# Side-chain swaps in a nanobody against a DUF302 protein

A valine on one strand of the target, a DUF302 domain-containing protein from Hyphomicrobiales, lay against both the backbone and side chains of the starting nanobody. Helices and a loop flanked it. All complexes described here were modeled, and every binding outcome is a prediction, not a measurement.

Target: MRFALFTRTLPANVRVYINPAHVVAVDTFANYTRIHTLAAAQDSIGPMHTIGVVEGIDQVISALQHAATG

Starting nanobody: QVQLVESGGGLVQAEGSLRLSCLVSGDSSIVFLLGWYRQAPGKQREFVARINGFGVIVYADSVRGRFTISKDNSKKTLYLQMGSLQPEDTAVYYCRLLSFGSYWGQGTQVTVSS

The two are predicted to dock like this:
């Protein structure tokens, strides 16, 4: 299992590694992509986090899928 | 409106096997998380297994190696293959979908006799 690297929209130009095992949902919002993640690695009962990234949704999905299989 | 319907529960002898199904209907986001939880009488609901939209699977330690979660996207169905069943696995098993909201099925009873 590998992490995928993206660029956050806020704060601008800040890199973030996303563990594909924690991803719940990915959608578009305005002109950026949102990645919705679990707060904890094990349990989905806790609050979700949302991370906005500059990469397009197809690029984000492909990168997460590649990291999940790598 | 997301709906989850579990099936496949029943009475099974110890060391036996059972396959649970969860039919998912309604619309949801592009990527969502599906899971199984269970609740034994007098206990809190506990996590069993989950699979996300990228196929990443997580198991509770108590079921690792005995249970297998899978999904069939074309049939909109989540599965739990349960092997080496023990009386301690006796519970109501619930299907869950987590996306922008959290949705639960009504549960299916699994009873493991010694």
């Amino acid at each position: 299992m590998r992490f995928a690297l993206f660029t956050r929209t806020l704060p601008a130009n800040v890199r973030v590694y996303i563990n594909p095992a924690h991803v719940v949902a990915v959608d578009t919002f305005a002109n950026y992509t949102r990645i919705h993640t679990l707060a904890a690695a094990q349990d989905s009962i806790g609050p979700m986090h949302t991370i906005g990234v500059v990469e397009g949704i197809d690029q984000v999905i492909s990168a997460l899928q590649h990291a999940a299989t790598g | 409106q997301v709906q989850l319907v579990e099936s496949g529960g029943g009475l099974v002898q110890a060391e036996g096997s059972l396959r649970l199904s969860c039919l998912v209907s309604g619309d949801s986001s592009i990527v969502f998380l599906l899971g199984w939880y269970r609740q034994a009488p007098g206990k809190q609901r506990e996590f069993v297994a989950r699979i996300n939209g990228f196929g990443v699977i997580v198991y509770a330690d108590s079921v690792r190696g005995r249970f297998t979660i899978s999904k069939d996207n074309s049939k909109k169905t989540l599965y739990l293959q349960m092997g080496s069943l023990q009386p301690e696995d006796t519970a109501v098993y619930y299907c869950r979908l987590l996306s922008f909201g959290s949705y639960w099925g009504q549960g299916t009873q699994v009873t493991v006799s010694s």

Numbering is sequential along each chain, without an antibody scheme. Swaps were always in the nanobody, and each candidate was made from and compared with the current lead, initially the starting design.

## 1. L98W and S99E

With L98W and S99E in CDR3, the nanobody was predicted to bind worse. L98 had rested against the target's V24 and M48, but tryptophan kept only V24, and glutamate merely grazed M48. The larger ring may have fitted this spot poorly.

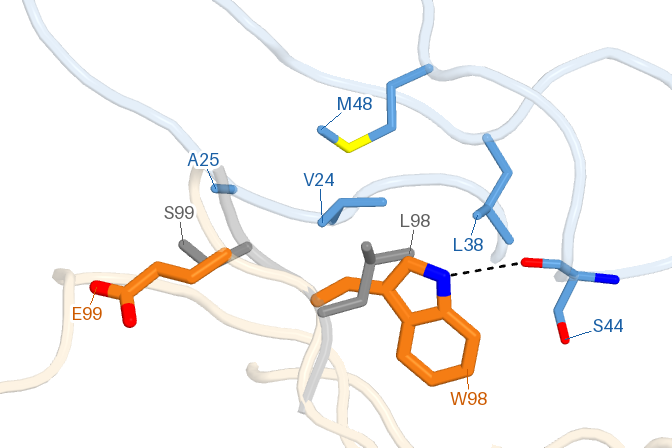
L98W and S99E near target V24 and M48, with old side chains gray, new ones orange and target residues blue. Each close-up shows one of several predicted models, with close polar atoms joined by dashes; the text goes by what most predictions agree on, which may be fewer bonds.

## 2. N52D and F100A

Combining N52D in CDR2 with F100A in CDR3 was computed to be highly unfavorable, and the pose was uncertain. N52 had hydrogen-bonded to the backbone of target P20 and V23, and F100 had lain against target D27 and H36. Aspartate cannot donate hydrogen bonds as asparagine does, a plausible contributor.

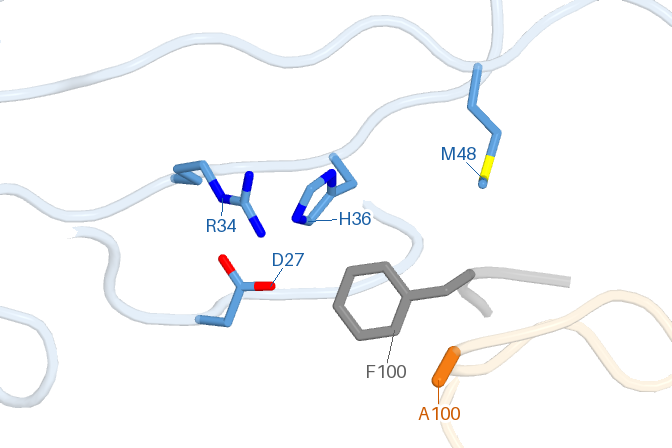
F100A beside target D27, R34 and H36.

## 3. S29I, F54I and S99W

Predicted affinity was lower with S29I in CDR1, F54I in CDR2 and S99W. F54 had covered the target's V23, I61, L64 and Q65, whereas isoleucine reached only P20 and L64. W99 added contacts with target A25, H36 and M48, apparently too little to compensate. Position 29 stayed off the interface.

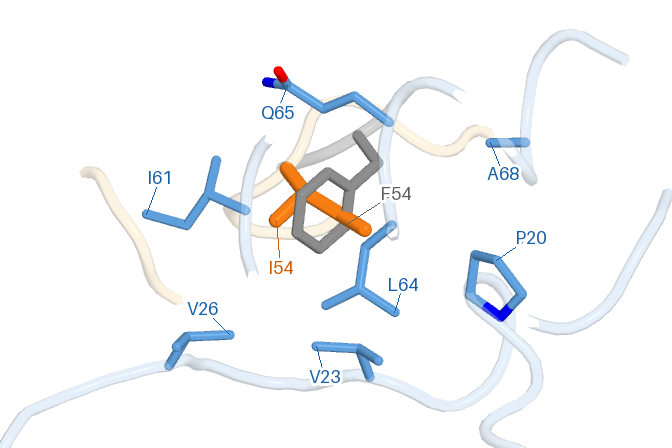
F54I among target P20, I61, L64 and Q65.

## 4. F32M, L33Y and R96L

F32M and L33Y in CDR1, with R96L in CDR3, were predicted to impair binding. Y33 retained leucine's contacts with target V24 and L38, but position 32 lost its backbone bond to V24. L96 could not reproduce arginine's hydrogen bond to the target's S44 backbone, which may have added to the cost.

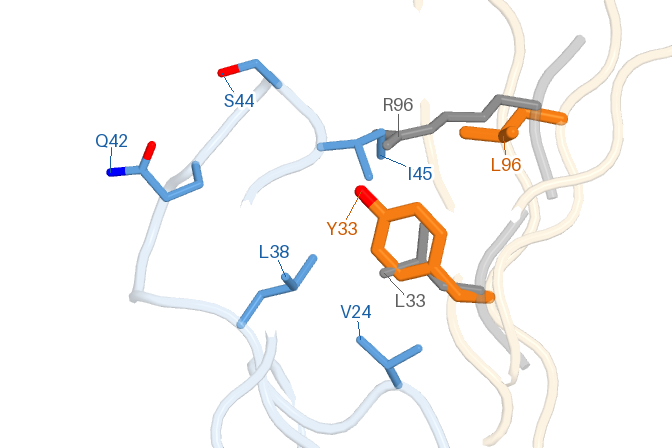
L33Y and R96L near target V24, L38 and S44.

## 5. F32Y and N52F

The candidate carrying F32Y and N52F was predicted to bind worse. Y32 preserved the backbone bond to target V24. F52 traded the hydrogen bonds to target P20 and V23 for contact with H22, V24 and A40, suggesting that bulk was a poor substitute for polar pairing.

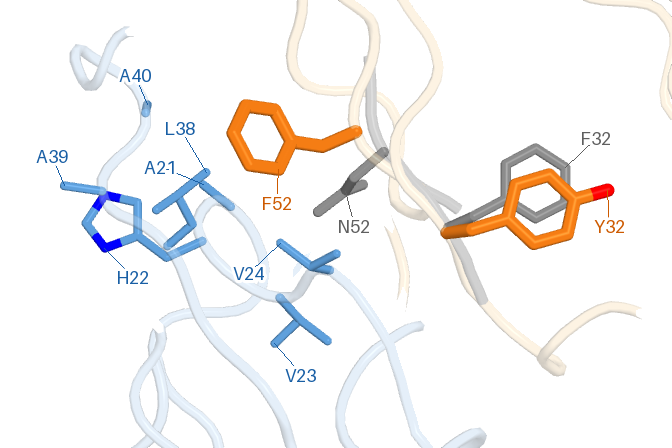
N52F and F32Y near target H22, V23, V24 and A40.

## 6. F54Q, S99G and F100I

F54Q, S99G and F100I together gave much lower predicted affinity. No reliable pose emerged, so new contacts could not be assessed. Glutamine was probably a poor match for the largely nonpolar helix face that F54 had covered, though all three swaps could have contributed.

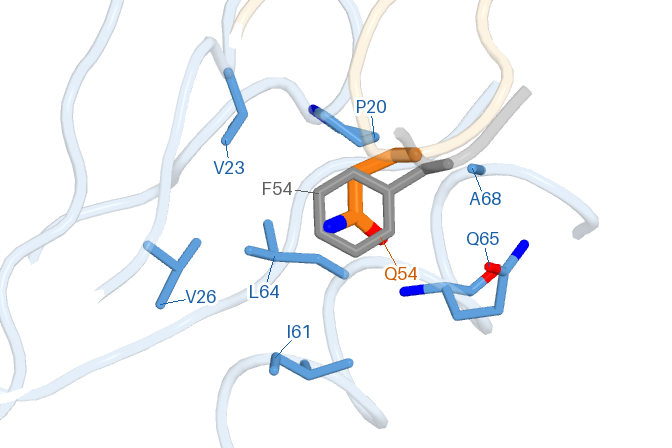
F54Q laid onto the earlier design's pose, beside target I61, L64 and Q65.

## 7. F32V and V56F

F32V, paired with V56F in CDR2, was predicted to improve binding. F56 kept valine's contacts with target M1, A21 and A68 and added P20, plausibly filling this nonpolar patch more completely. The backbone bond to target V24 passed from position 32 to L33, and the nanobody's I30 and V31 reached target I61. This candidate became the current lead, and both swaps were carried forward.

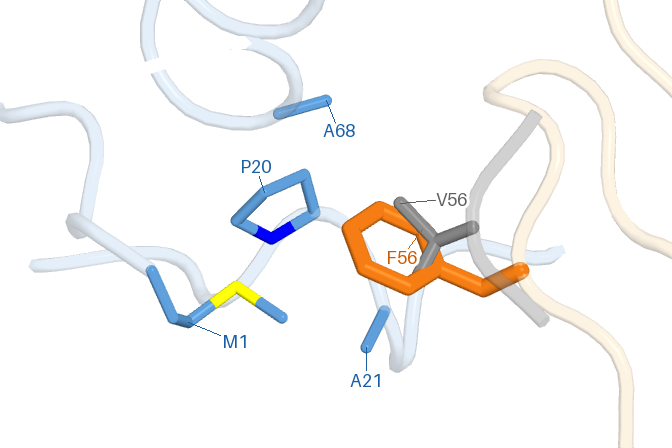
V56F among target M1, P20, A21 and A68.

## 8. F56I, L98F and S99L

Binding was predicted to be far worse with F56I, L98F and S99L. I56 no longer reached target M1, and F98 only brushed V24 and M48. L99 lost the backbone hydrogen bond that serine had made to target H36 in the current lead. All three changes loosened local contacts.

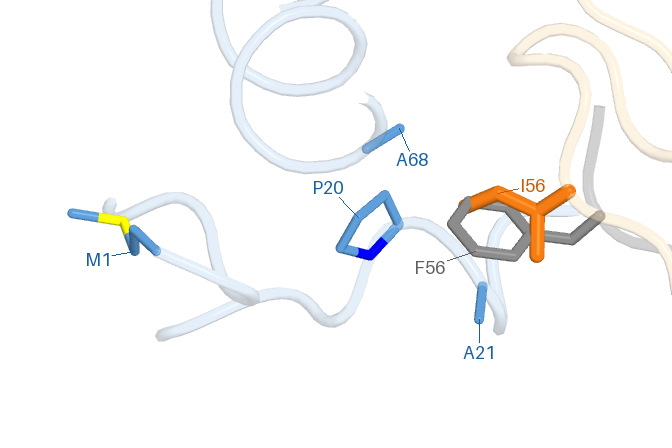
F56I beside target M1, P20, A21 and A68.

## 9. F56M and F100Y

F56M with F100Y was computed to be strongly unfavorable. Methionine lost contact with target M1. Y100 formed a hydrogen bond to target D27 but gave up phenylalanine's contacts with A25, V26, R34 and H36. The new bond apparently did not offset the losses.

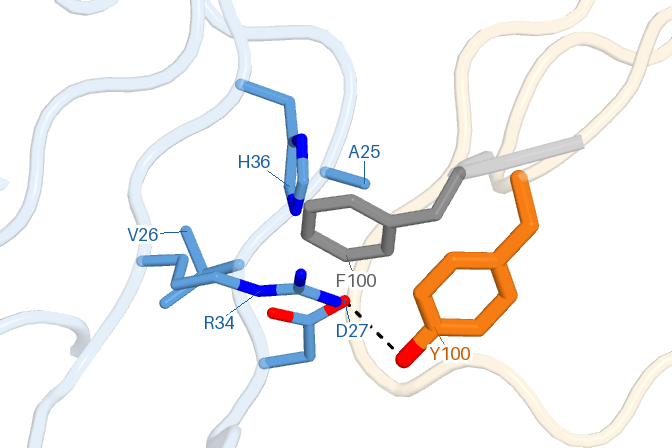
F100Y near target A25, D27, R34 and H36.

## 10. L33I, F54Y and S99T

Predicted affinity fell sharply with L33I, F54Y and S99T, and the nanobody could not be placed with confidence. The original residues had engaged target V24, L64 and H36, respectively. Each swap was chemically conservative, and the contacts did not reveal which mattered.

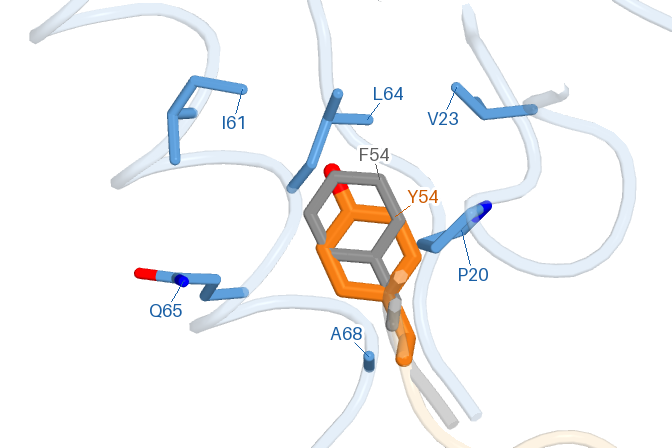
F54Y beside target V23, L64 and Q65.

## 11. I30V, R50T and F54T

I30V in CDR1, with R50T and F54T in CDR2, was predicted to impair binding severely, leaving the pose in doubt. R50 had made only slight contact, but I30 and F54 had leaned on the target helix bearing I61 and L64. Shortening both probably left that surface poorly covered.

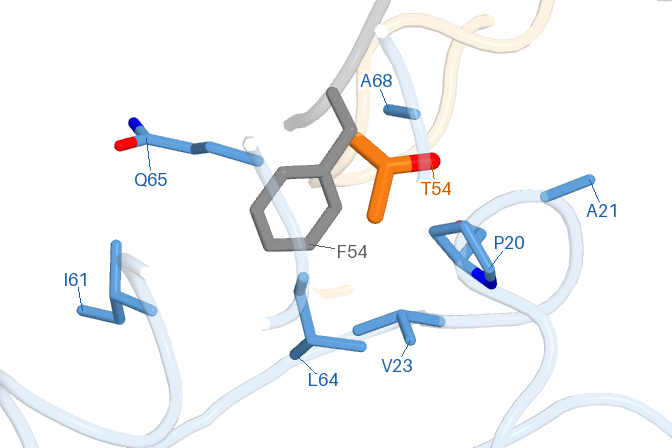
F54T laid onto the earlier design's pose, near target V23, L64 and Q65.

## 12. I30L, L98Q and F100N

With I30L, L98Q and F100N, predicted affinity was higher. L30 kept target I61 and added I57, a natural match between aliphatic side chains. Q98 retained target V24 and M48 but not I45, while N100 only skimmed the strands that phenylalanine had covered. The nanobody's R96 and framework Y37 gained hydrogen bonds to target S44. These gains may have outweighed the lost packing, although no swap was isolated. All three were carried forward in the new current lead.

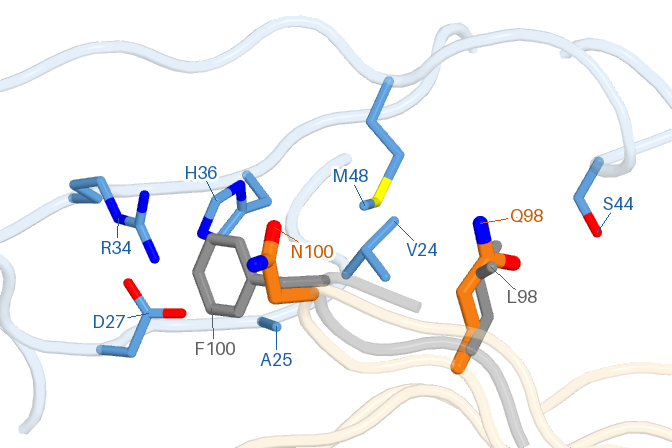
F100N and L98Q near target V24, H36, S44 and M48.

## 13. L33F and Q98Y

The L33F and Q98Y candidate was predicted to bind much worse. Both positions kept their target partners, V24 for F33 and V24 and M48 for Y98. However, L30 lost target I61 and R96 lost its bond to the S44 backbone. The larger rings may have displaced the nanobody, but their own contacts did not explain the decline.

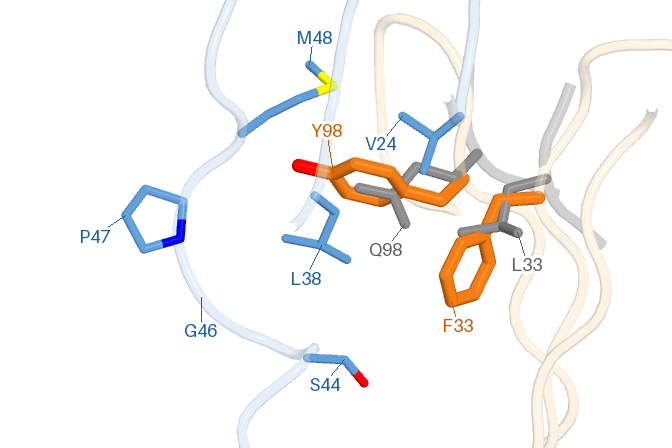
Q98Y and L33F near target V24, S44 and M48.

## 14. V32I, N52A and S99L

V32I, N52A and S99L were computed to be very unfavorable, with no dependable pose. V32 and S99 had been marginal contacts, whereas N52 had hydrogen-bonded to the backbone of target P20, A21 and V23. Alanine's inability to make those bonds was the likeliest cause.

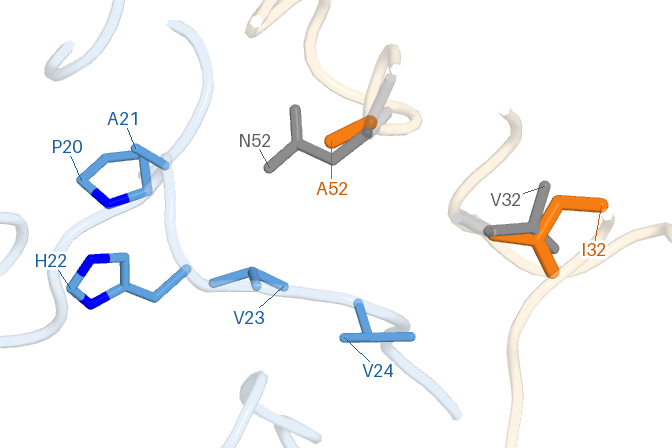
N52A and V32I near target P20, A21, V23 and V24.

## 15. L33R and F56L

Predicted affinity was lower for L33R with F56L. R33 maintained the contacts with target V24, but L56 fell short of M1. The nanobody's R50 gained a salt bridge to target D43, while Y37, N52 and R96 each lost hydrogen bonding, apparently an unfavorable exchange.

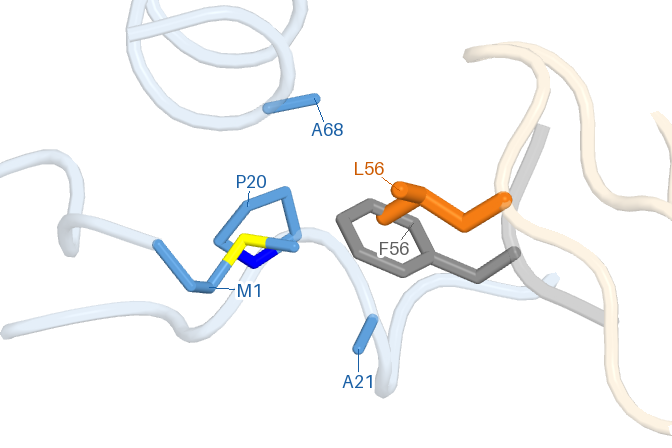
F56L among target M1, P20, A21 and A68.

## 16. V31Y, F56M and N100Y

V31Y in CDR1, together with F56M and N100Y, was predicted to impair binding greatly. Y31 kept target I61 but lost valine's contacts with A25 and V26, perhaps because it was too large to sit between strand and helix. M56 reached target M1 but not P20, and Y100 settled against H36.

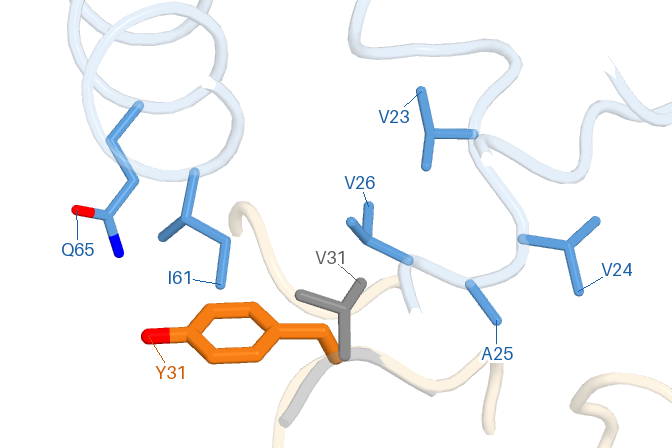
V31Y near target A25, V26 and I61.

## 17. L33T, F54M and F56W

Binding was predicted to be substantially worse with L33T, F54M and F56W. T33 added a hydrogen bond to the target's V24 backbone, and M54 exchanged target V23 for P20. W56 lost target P20 and A68, suggesting that a larger ring did not mean better coverage.

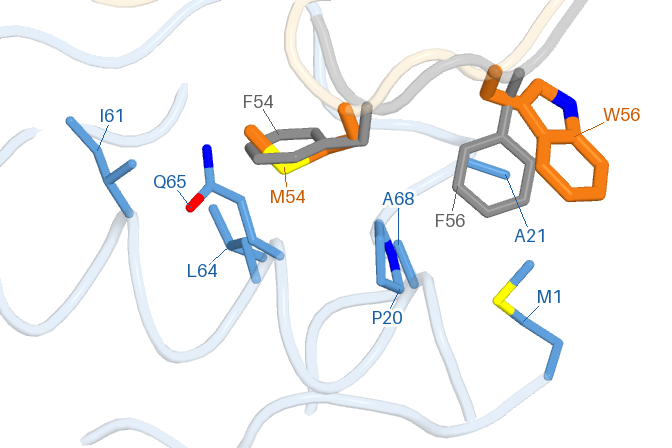
F54M and F56W near target P20, A21, L64 and A68.

## 18. L33G, R50G and F54L

L33G, R50G and F54L brought a large drop in predicted affinity and an unresolved pose. The glycines removed the side chains that had contacted target V24 and hydrogen-bonded to the backbone of A41 and Q42. They may also have made the nanobody more flexible, while L54 offered the target helix less surface.

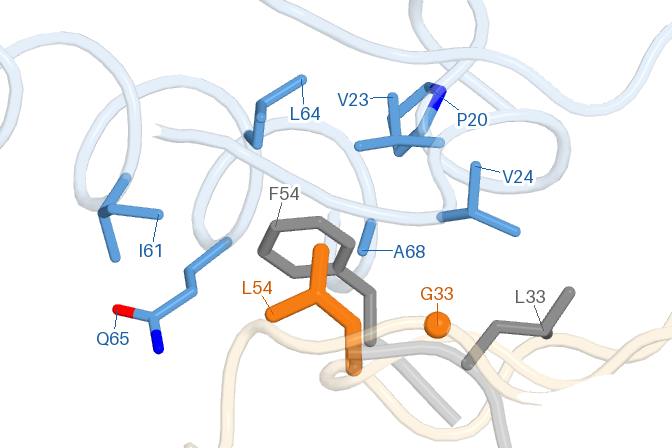
F54L and L33G near target V23, V24, L64 and Q65.

## 19. N52L and F56N

The N52L and F56N candidate was predicted to bind far worse. L52 touched target H22 but made none of asparagine's hydrogen bonds, and N56 had only faint contact with target A21. Nonpolar and polar groups had in effect changed places, probably mismatching both sites.

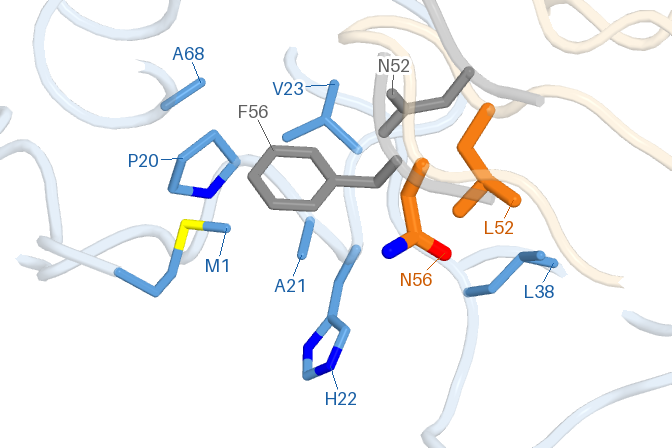
N52L and F56N near target P20, A21 and H22.

## Final design and the target's preferences

Candidate 12 was the best overall, carrying I30L, F32V, V56F, L98Q and F100N. It was predicted to bind far better than the starting design, with a confidently modeled interface.

Final nanobody: QVQLVESGGGLVQAEGSLRLSCLVSGDSSLVVLLGWYRQAPGKQREFVARINGFGFIVYADSVRGRFTISKDNSKKTLYLQMGSLQPEDTAVYYCRLQSNGSYWGQGTQVTVSS

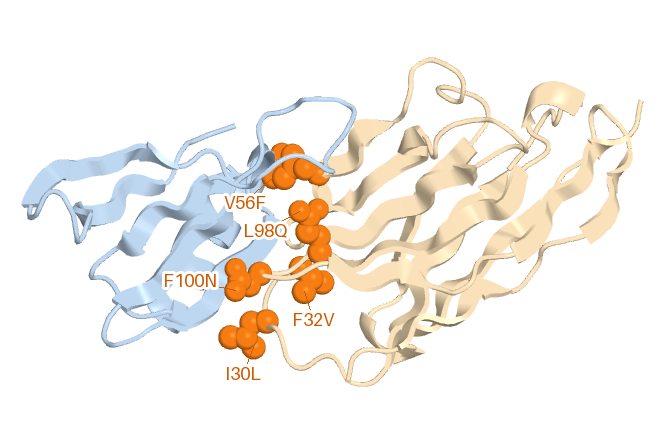
The final complex, with the target pale blue, the nanobody pale orange and side chains that differ from the start as orange spheres.

The predictions favored nonpolar coverage of the target's helices: F56 over M1, P20, A21 and A68, F54 over V23, L64 and Q65, and aliphatic L30 and V31 around I61. They also favored precise polar pairing, with N52 bonding to the target backbone at P20, A21 and V23. Along the target's loop, R50 bonded to A41 and Q42, and Y37 and R96 to S44. At the target's V24, L33 supplied backbone pairing and a compact side chain, joined by Q98, while position 100 tolerated a small polar residue.

The predictions argued against replacing L33, N52, F54 or F56, even with similar residues, and against aromatic rings at position 98. Every candidate that changed S99 also fared worse. Because swaps were always combined, these preferences remain inferences rather than isolated effects.